# Side-chain replacements in a minibinder against a putative Helicobacter transcriptional regulator

A target tyrosine, contacted by both helices of the starting binder, marked one end of the binding site on a putative transcriptional regulator from Helicobacter. From there the 70-residue minibinder extended across a helical surface of aromatic, aliphatic and polar side chains.

Target sequence: MEAQKLARGTQEKYQKTLNIAYQLFLKYGYEKTSLQMIVKETGDSLATIYKLFGNKRKLFQKVIEQENGDFFQSLAEHFMQVQQSELCLQDFLISIGKKLLNEIFTPETIALNRLIFIEGYNDSELLQTFQISCVDKILFYFSKCLETYAKREKIHIQNLQEDAKFCLDLIVSPYLLHSLLDSNYIPPNNEETERIARKSAHIFLLYLQHNKETL

Starting binder sequence: MRRLTRKEREELERYERFREKKREVLLKSERLKREAGSGEEKEEALQRMKRELKAVFEEYMREEREAARR

All structures and binding changes described here were computed, and none was measured. Each variant was made from the best design at that point, termed the reference, and compared with it. Binder positions run from 1 to 70, and every residue numbered above 100 belongs to the target.

## L12Y

Binder L12, in helix 1, packed against target Y207 and H210. Predicted affinity after L12Y was greatly reduced, and the reference was retained. The variant could not be placed reliably on the target, so its contacts were unknown. A rigid phenol ring may have been too large for the space that leucine occupied.

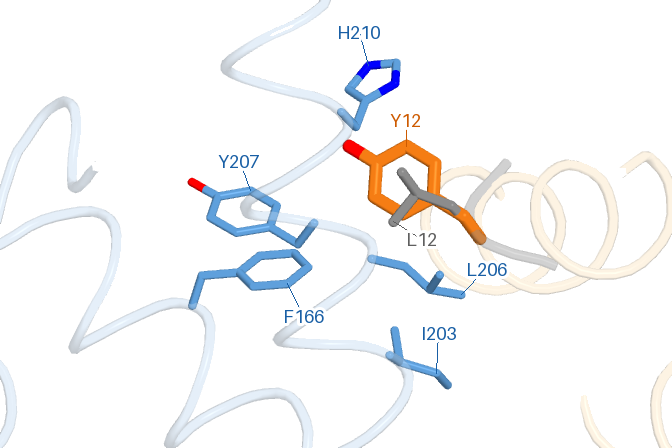
L12Y, with the old side chain in gray, the new one in orange and target F166, I203, L206, Y207 and H210 in blue. Only one of the repeated predictions is pictured each time, with dashes for its possible hydrogen bonds; the text goes by what most predictions agree on, which may be fewer bonds.

## K42R

K42, in helix 2, made only glancing contact with target Y121 and N122. K42R was predicted to make little difference to binding and was not adopted. Arginine kept the positive charge and remained equally peripheral. Elsewhere, E16 and Y60 gained packing and Y15 a hydrogen bond, while E11 lost its salt bridge to target K199.

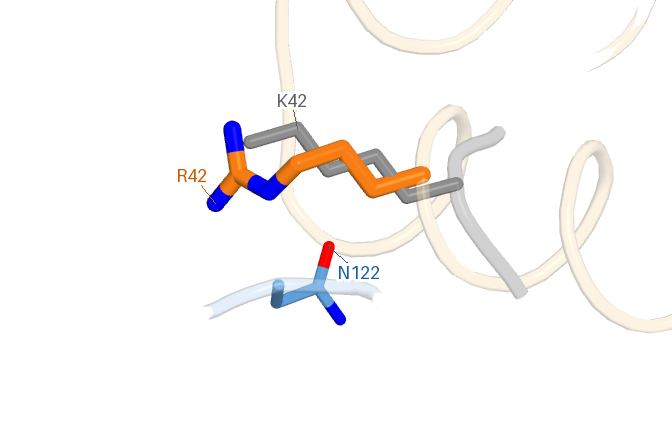
K42R beside target N122.

## L46F

L46, in helix 2, lay against target F117 and Y121 and formed a backbone hydrogen bond to Y121. The L46F variant's predicted affinity rose above that of the reference, and it became the new reference. Phenylalanine lost that bond but kept both aromatic neighbours and also reached I118, suggesting that the ring covered this hydrophobic patch more fully. Binder R9, Y15 and S29 gained hydrogen bonds, which may have contributed.

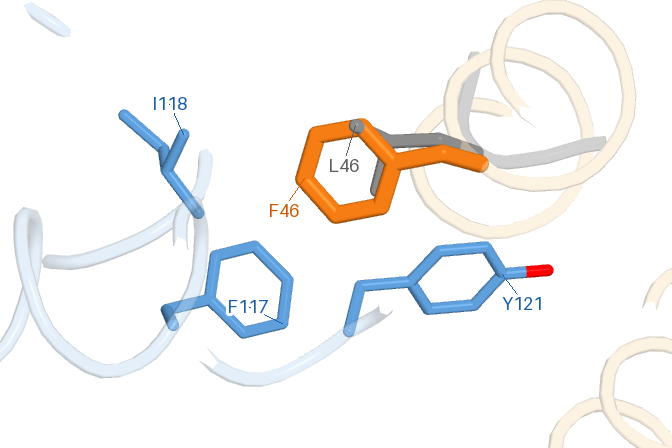
L46F with target F117, I118 and Y121.

## E30Y

E30, in helix 1, had no persistent contact with the target. No appreciable effect on affinity was computed for E30Y, and the reference stood. The tyrosine packed against target Y121, but binder A45 lost its contact with that ring, so one interaction may simply have replaced another.

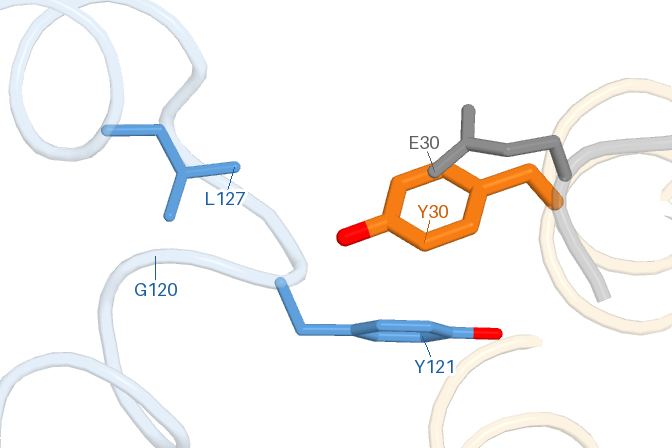
E30Y with target G120, Y121 and L127.

## K22M and M49E

K22, in helix 1, donated a hydrogen bond to target S173, while M49, in helix 2, rested on F117 and Y121. Modelled binding under K22M with M49E was severely impaired, and neither replacement was kept. No dependable bound arrangement emerged. Removing a hydrogen-bond donor and placing a carboxylate against aromatic rings were both plausible causes, which this variant could not separate.

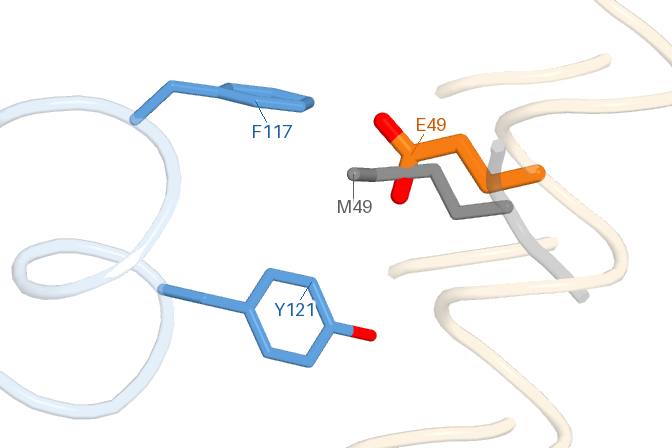
M49E with target F117 and Y121.

## A45V

In the reference, the small side chain of A45 in helix 2 touched target Y121. A45V made for a worse predicted binder and was discarded. Valine only grazed Y121, and binder S29 lost its hydrogen bonds to that residue, although K22 gained a salt bridge to D169. The branched side chain may have disturbed the fit around the target tyrosine.

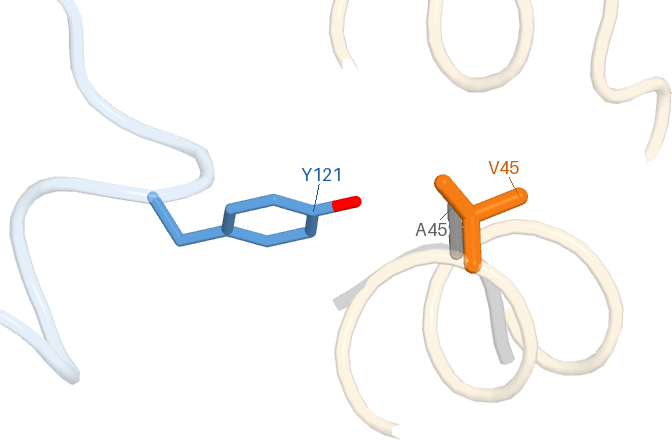
A45V beside target Y121.

## F18N

F18, in helix 1, covered target P174 and L177. Computed affinity after F18N was reduced, so phenylalanine stayed. Asparagine made no lasting contact with the target, probably because it was too short and polar to cover these nonpolar residues.

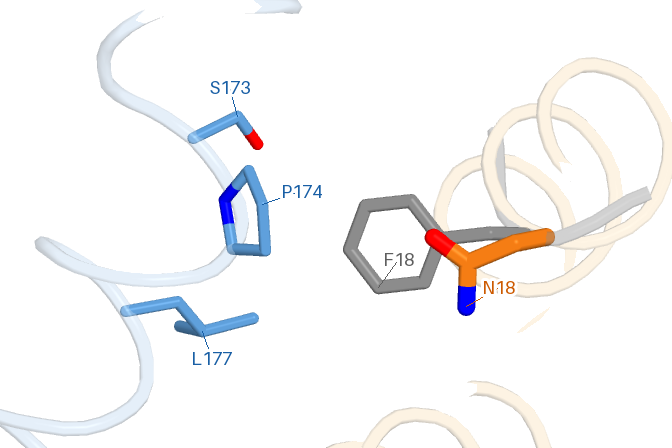
F18N with target S173, P174 and L177.

## E16R

E16, in helix 1, lightly brushed target Y207. The charge reversal E16R was expected to leave binding about the same and was not carried forward. Arginine packed against and hydrogen-bonded to T214. That gain may have been offset by the loss of binder L4 contacts with Q209 and E213 and of the R9 hydrogen bond to H210.

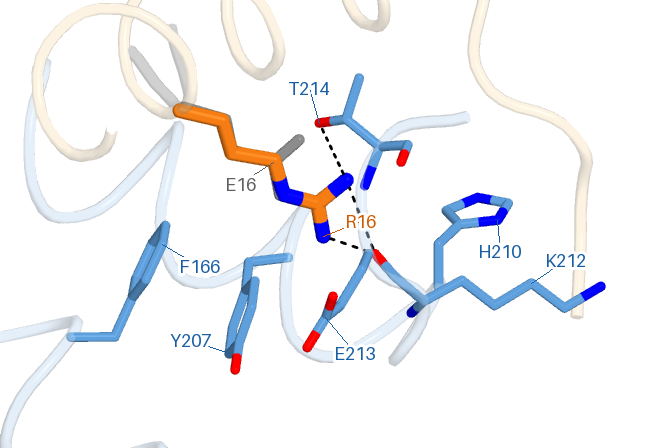
E16R with target F166, Y207, H210, E213 and T214.

## F18V

F18V placed a small, branched hydrophobic residue where the binder's ring had met target P174 and L177. The variant's predicted affinity sank below that of the reference, which was retained. Like asparagine, valine failed to hold contact with the target. Together the two replacements suggested that hydrophobicity alone was insufficient and that this position needed the reach of a larger side chain.

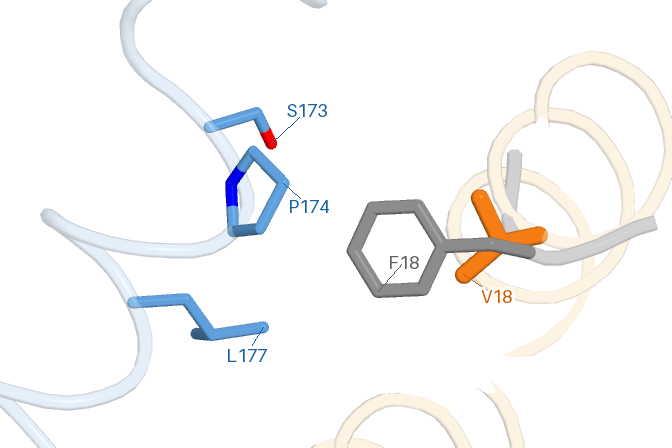
F18V with target S173, P174 and L177.

## E16D and K50M

E16 lay at the edge of target Y207, and K50, in helix 2, packed against F117 and L181. The computed effect of E16D with K50M on affinity was detrimental, and both were dropped. Aspartate only brushed F166, while methionine kept the lysine's partners. Elsewhere, E11 lost its hydrogen bond to H202 and A45 its packing against Y121. These changes did not identify which replacement was responsible.

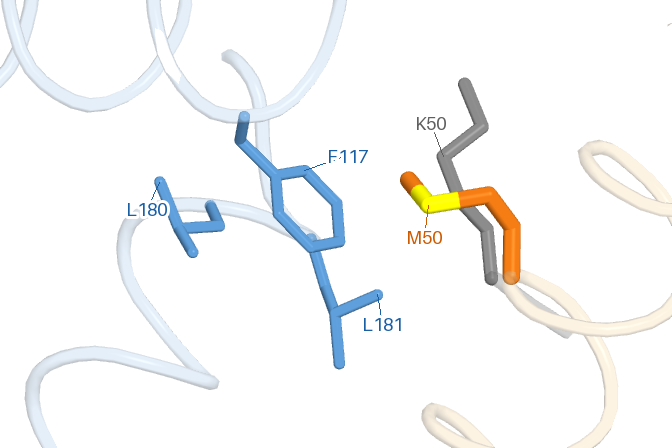
K50M with target F117, L180 and L181.

## E11Q

E11, in helix 1, hydrogen-bonded to target H202 and packed against I203. Predicted binding under E11Q was essentially preserved, and the reference was unchanged. Glutamine kept the I203 contact without the hydrogen bond, which suggested that neither that bond nor the negative charge contributed much.

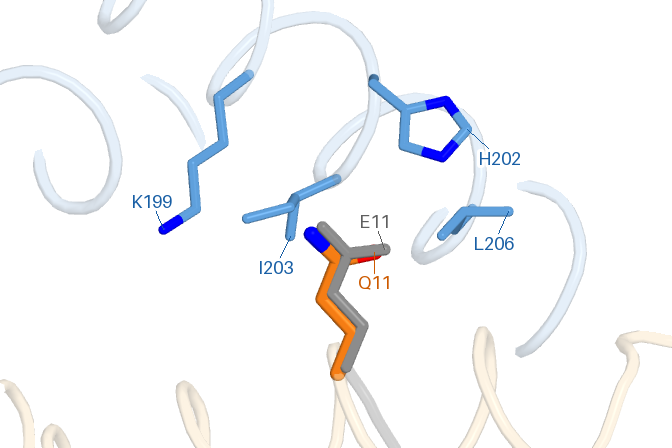
E11Q with target K199, H202, I203 and L206.

## K22Y

K22Y put an aromatic ring in place of the lysine that hydrogen-bonded to target S173. It made for a much worse binder in the prediction and was rejected. Tyrosine lay against L177 instead, while binder F18 lost its own L177 contact and Y15 and S29 lost hydrogen bonds. The ring may therefore have both removed a useful polar interaction and competed with F18 for space.

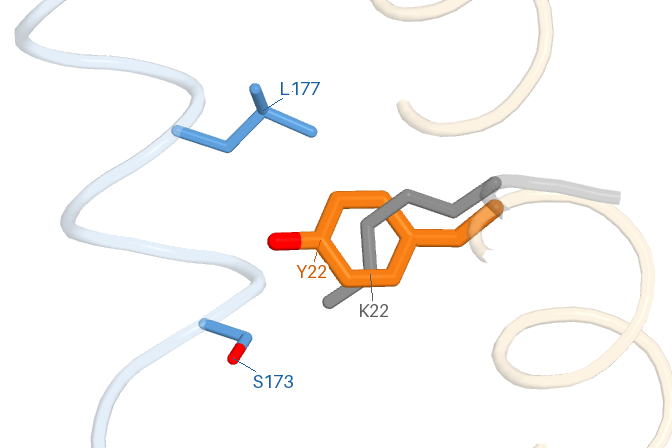
K22Y with target S173 and L177.

## L12K

L12K introduced a flexible, charged side chain where leucine contacted target Y207 and H210. Modelled affinity after this replacement was sharply reduced, and leucine was kept. No trustworthy pose was obtained from which to read contacts. The cost of partly burying a charge was a possible explanation; with the tyrosine result, it pointed to a preference for a nonpolar residue of moderate size.

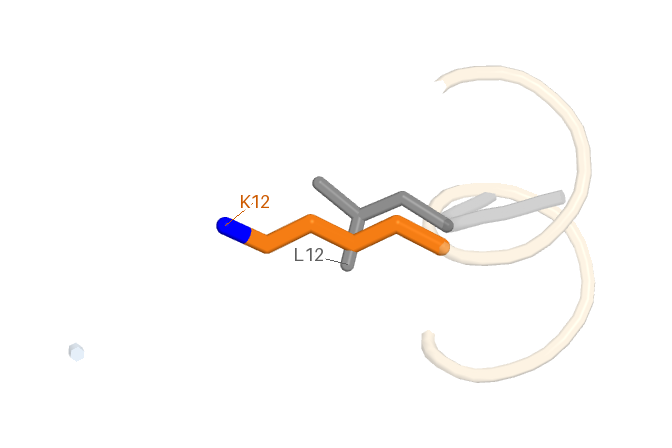
L12K, with the previous binder superimposed on the new pose.

## F46W

F46 contacted target F117, I118 and Y121, and F46W enlarged its ring system. The replacement was predicted to impair binding and was not adopted. Tryptophan kept those partners and added a backbone hydrogen bond to Y121, but A45 packing and an S29 hydrogen bond to that tyrosine disappeared, as did the R9 bond to H210. Phenylalanine apparently suited a space that leucine underfilled and tryptophan crowded.

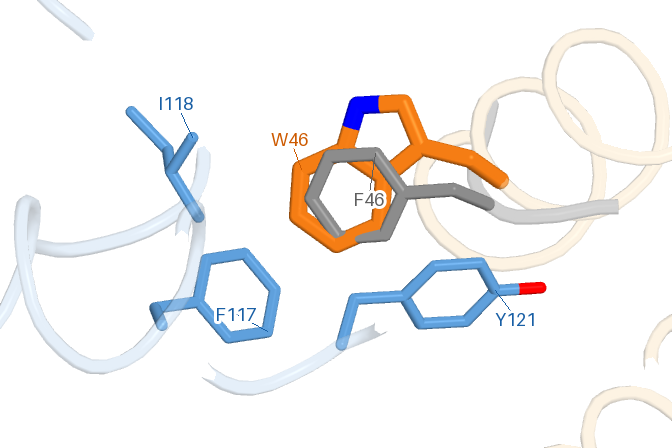
F46W with target F117, I118 and Y121.

## Y15F

Y15, in helix 1, packed against target F166 and L170 and hydrogen-bonded to the backbone of D169 and L170. The Y15F variant's computed affinity rose above that of the reference, which it replaced, carrying L46F with it. Phenylalanine lay against F166, D169, L170 and P174, and binder L12 gained contact with F166, although L4 lost contacts. The hydroxyl may have cost more in desolvation and constrained packing than its hydrogen bonds returned.

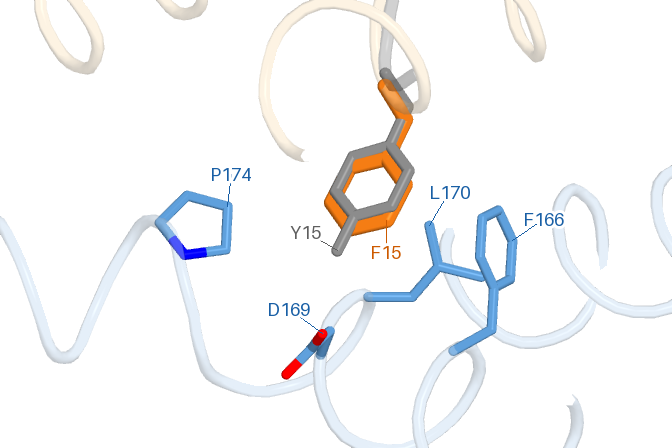
Y15F with target F166, D169, L170 and P174.

## L12S and K22H

L12 now contacted target F166, Y207 and H210, and K22 still hydrogen-bonded to S173. Predicted binding under L12S with K22H was strongly impaired, and the reference stood. Serine only skimmed F166, I203 and Y207, while histidine made marginal contact with S173 and L177 without the hydrogen bond. Both shorter side chains seemed to fall short of their partners, but their separate costs were unresolved.

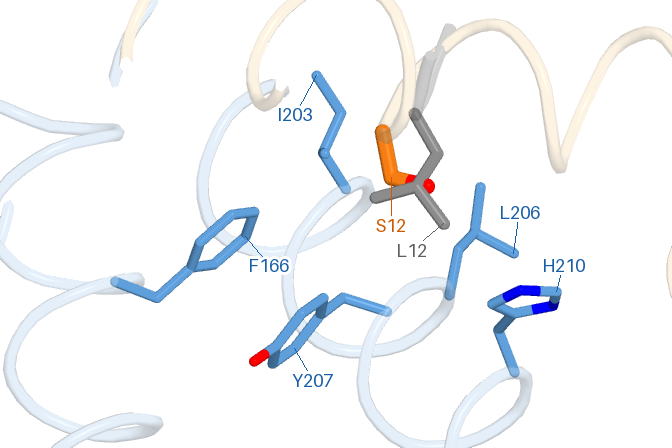
L12S with target F166, I203, L206, Y207 and H210.

## E30Y and K54M

E30 lacked a stable target partner, and K54, in helix 2, scarcely reached L181. The predicted effect of E30Y with K54M on affinity was beneficial, and both entered the reference. Tyrosine packed against Y121 and methionine against L181, and binder L4 regained contact with Q209. An uncharged methionine plausibly suited the target leucine better than lysine did. However, E30Y had been neutral only on an earlier reference and K54M was never tested alone, so the gain was assigned to the pair.

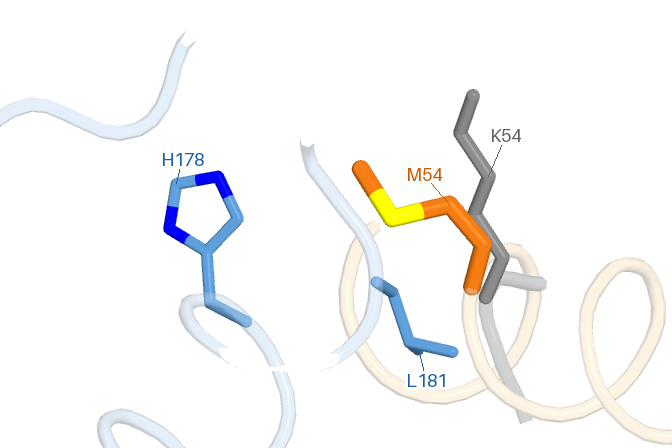
K54M with target H178 and L181.

## R9S

R9, in helix 1, made only slight contact with target H210 in this reference. R9S made for an essentially unchanged predicted binder and was not kept. Serine had no consistent target contact, suggesting that the arginine had added little.

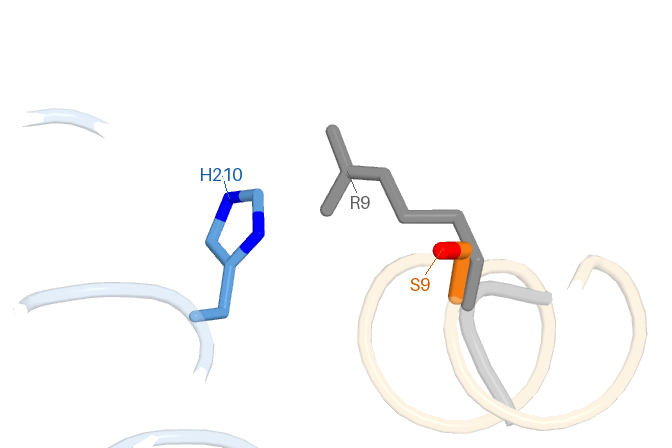
R9S beside target H210.

## The resulting design

The best design carried Y15F, E30Y, L46F and K54M. Its predicted binding was far better than that of the starting design, and its interface was modelled with confidence.

Final binder sequence: MRRLTRKEREELERFERFREKKREVLLKSYRLKREAGSGEEKEEAFQRMKRELMAVFEEYMREEREAARR

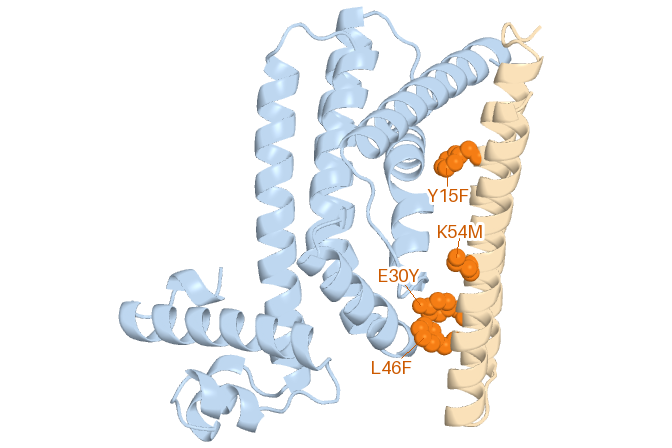
The final complex, with the target in pale blue, the binder in pale orange and the side chains that differ from the start as orange spheres.

## What the predictions favored

Along binder helix 1, the predictions favored nonpolar side chains matched to the available space: leucine at position 12 against target F166, Y207 and H210, phenylalanine at 15 against F166, L170 and P174, and phenylalanine at 18 over P174 and L177. Lysine at 22, hydrogen-bonded to S173, was the best-supported polar contact. The salt bridge from binder R19 to D169 was present in the starting and final designs but was never tested.

Around target F117, I118 and Y121, the predictions favored phenylalanine at binder position 46 and a small alanine at 45. Tyrosine at 30 against Y121 and methionine at 54 against L181 were favored as a pair. Single replacements at positions 9, 11, 16 and 42 changed predicted binding little.

The choices to avoid, on these predictions, were tyrosine or lysine at 12, short side chains at 18, tyrosine at 22, valine at 45 and tryptophan at 46. L12S with K22H, K22M with M49E, and E16D with K50M were also disfavored, though tested only as pairs. Overall, the target appeared to reward closely fitted nonpolar packing more than added bulk or additional hydrogen bonds.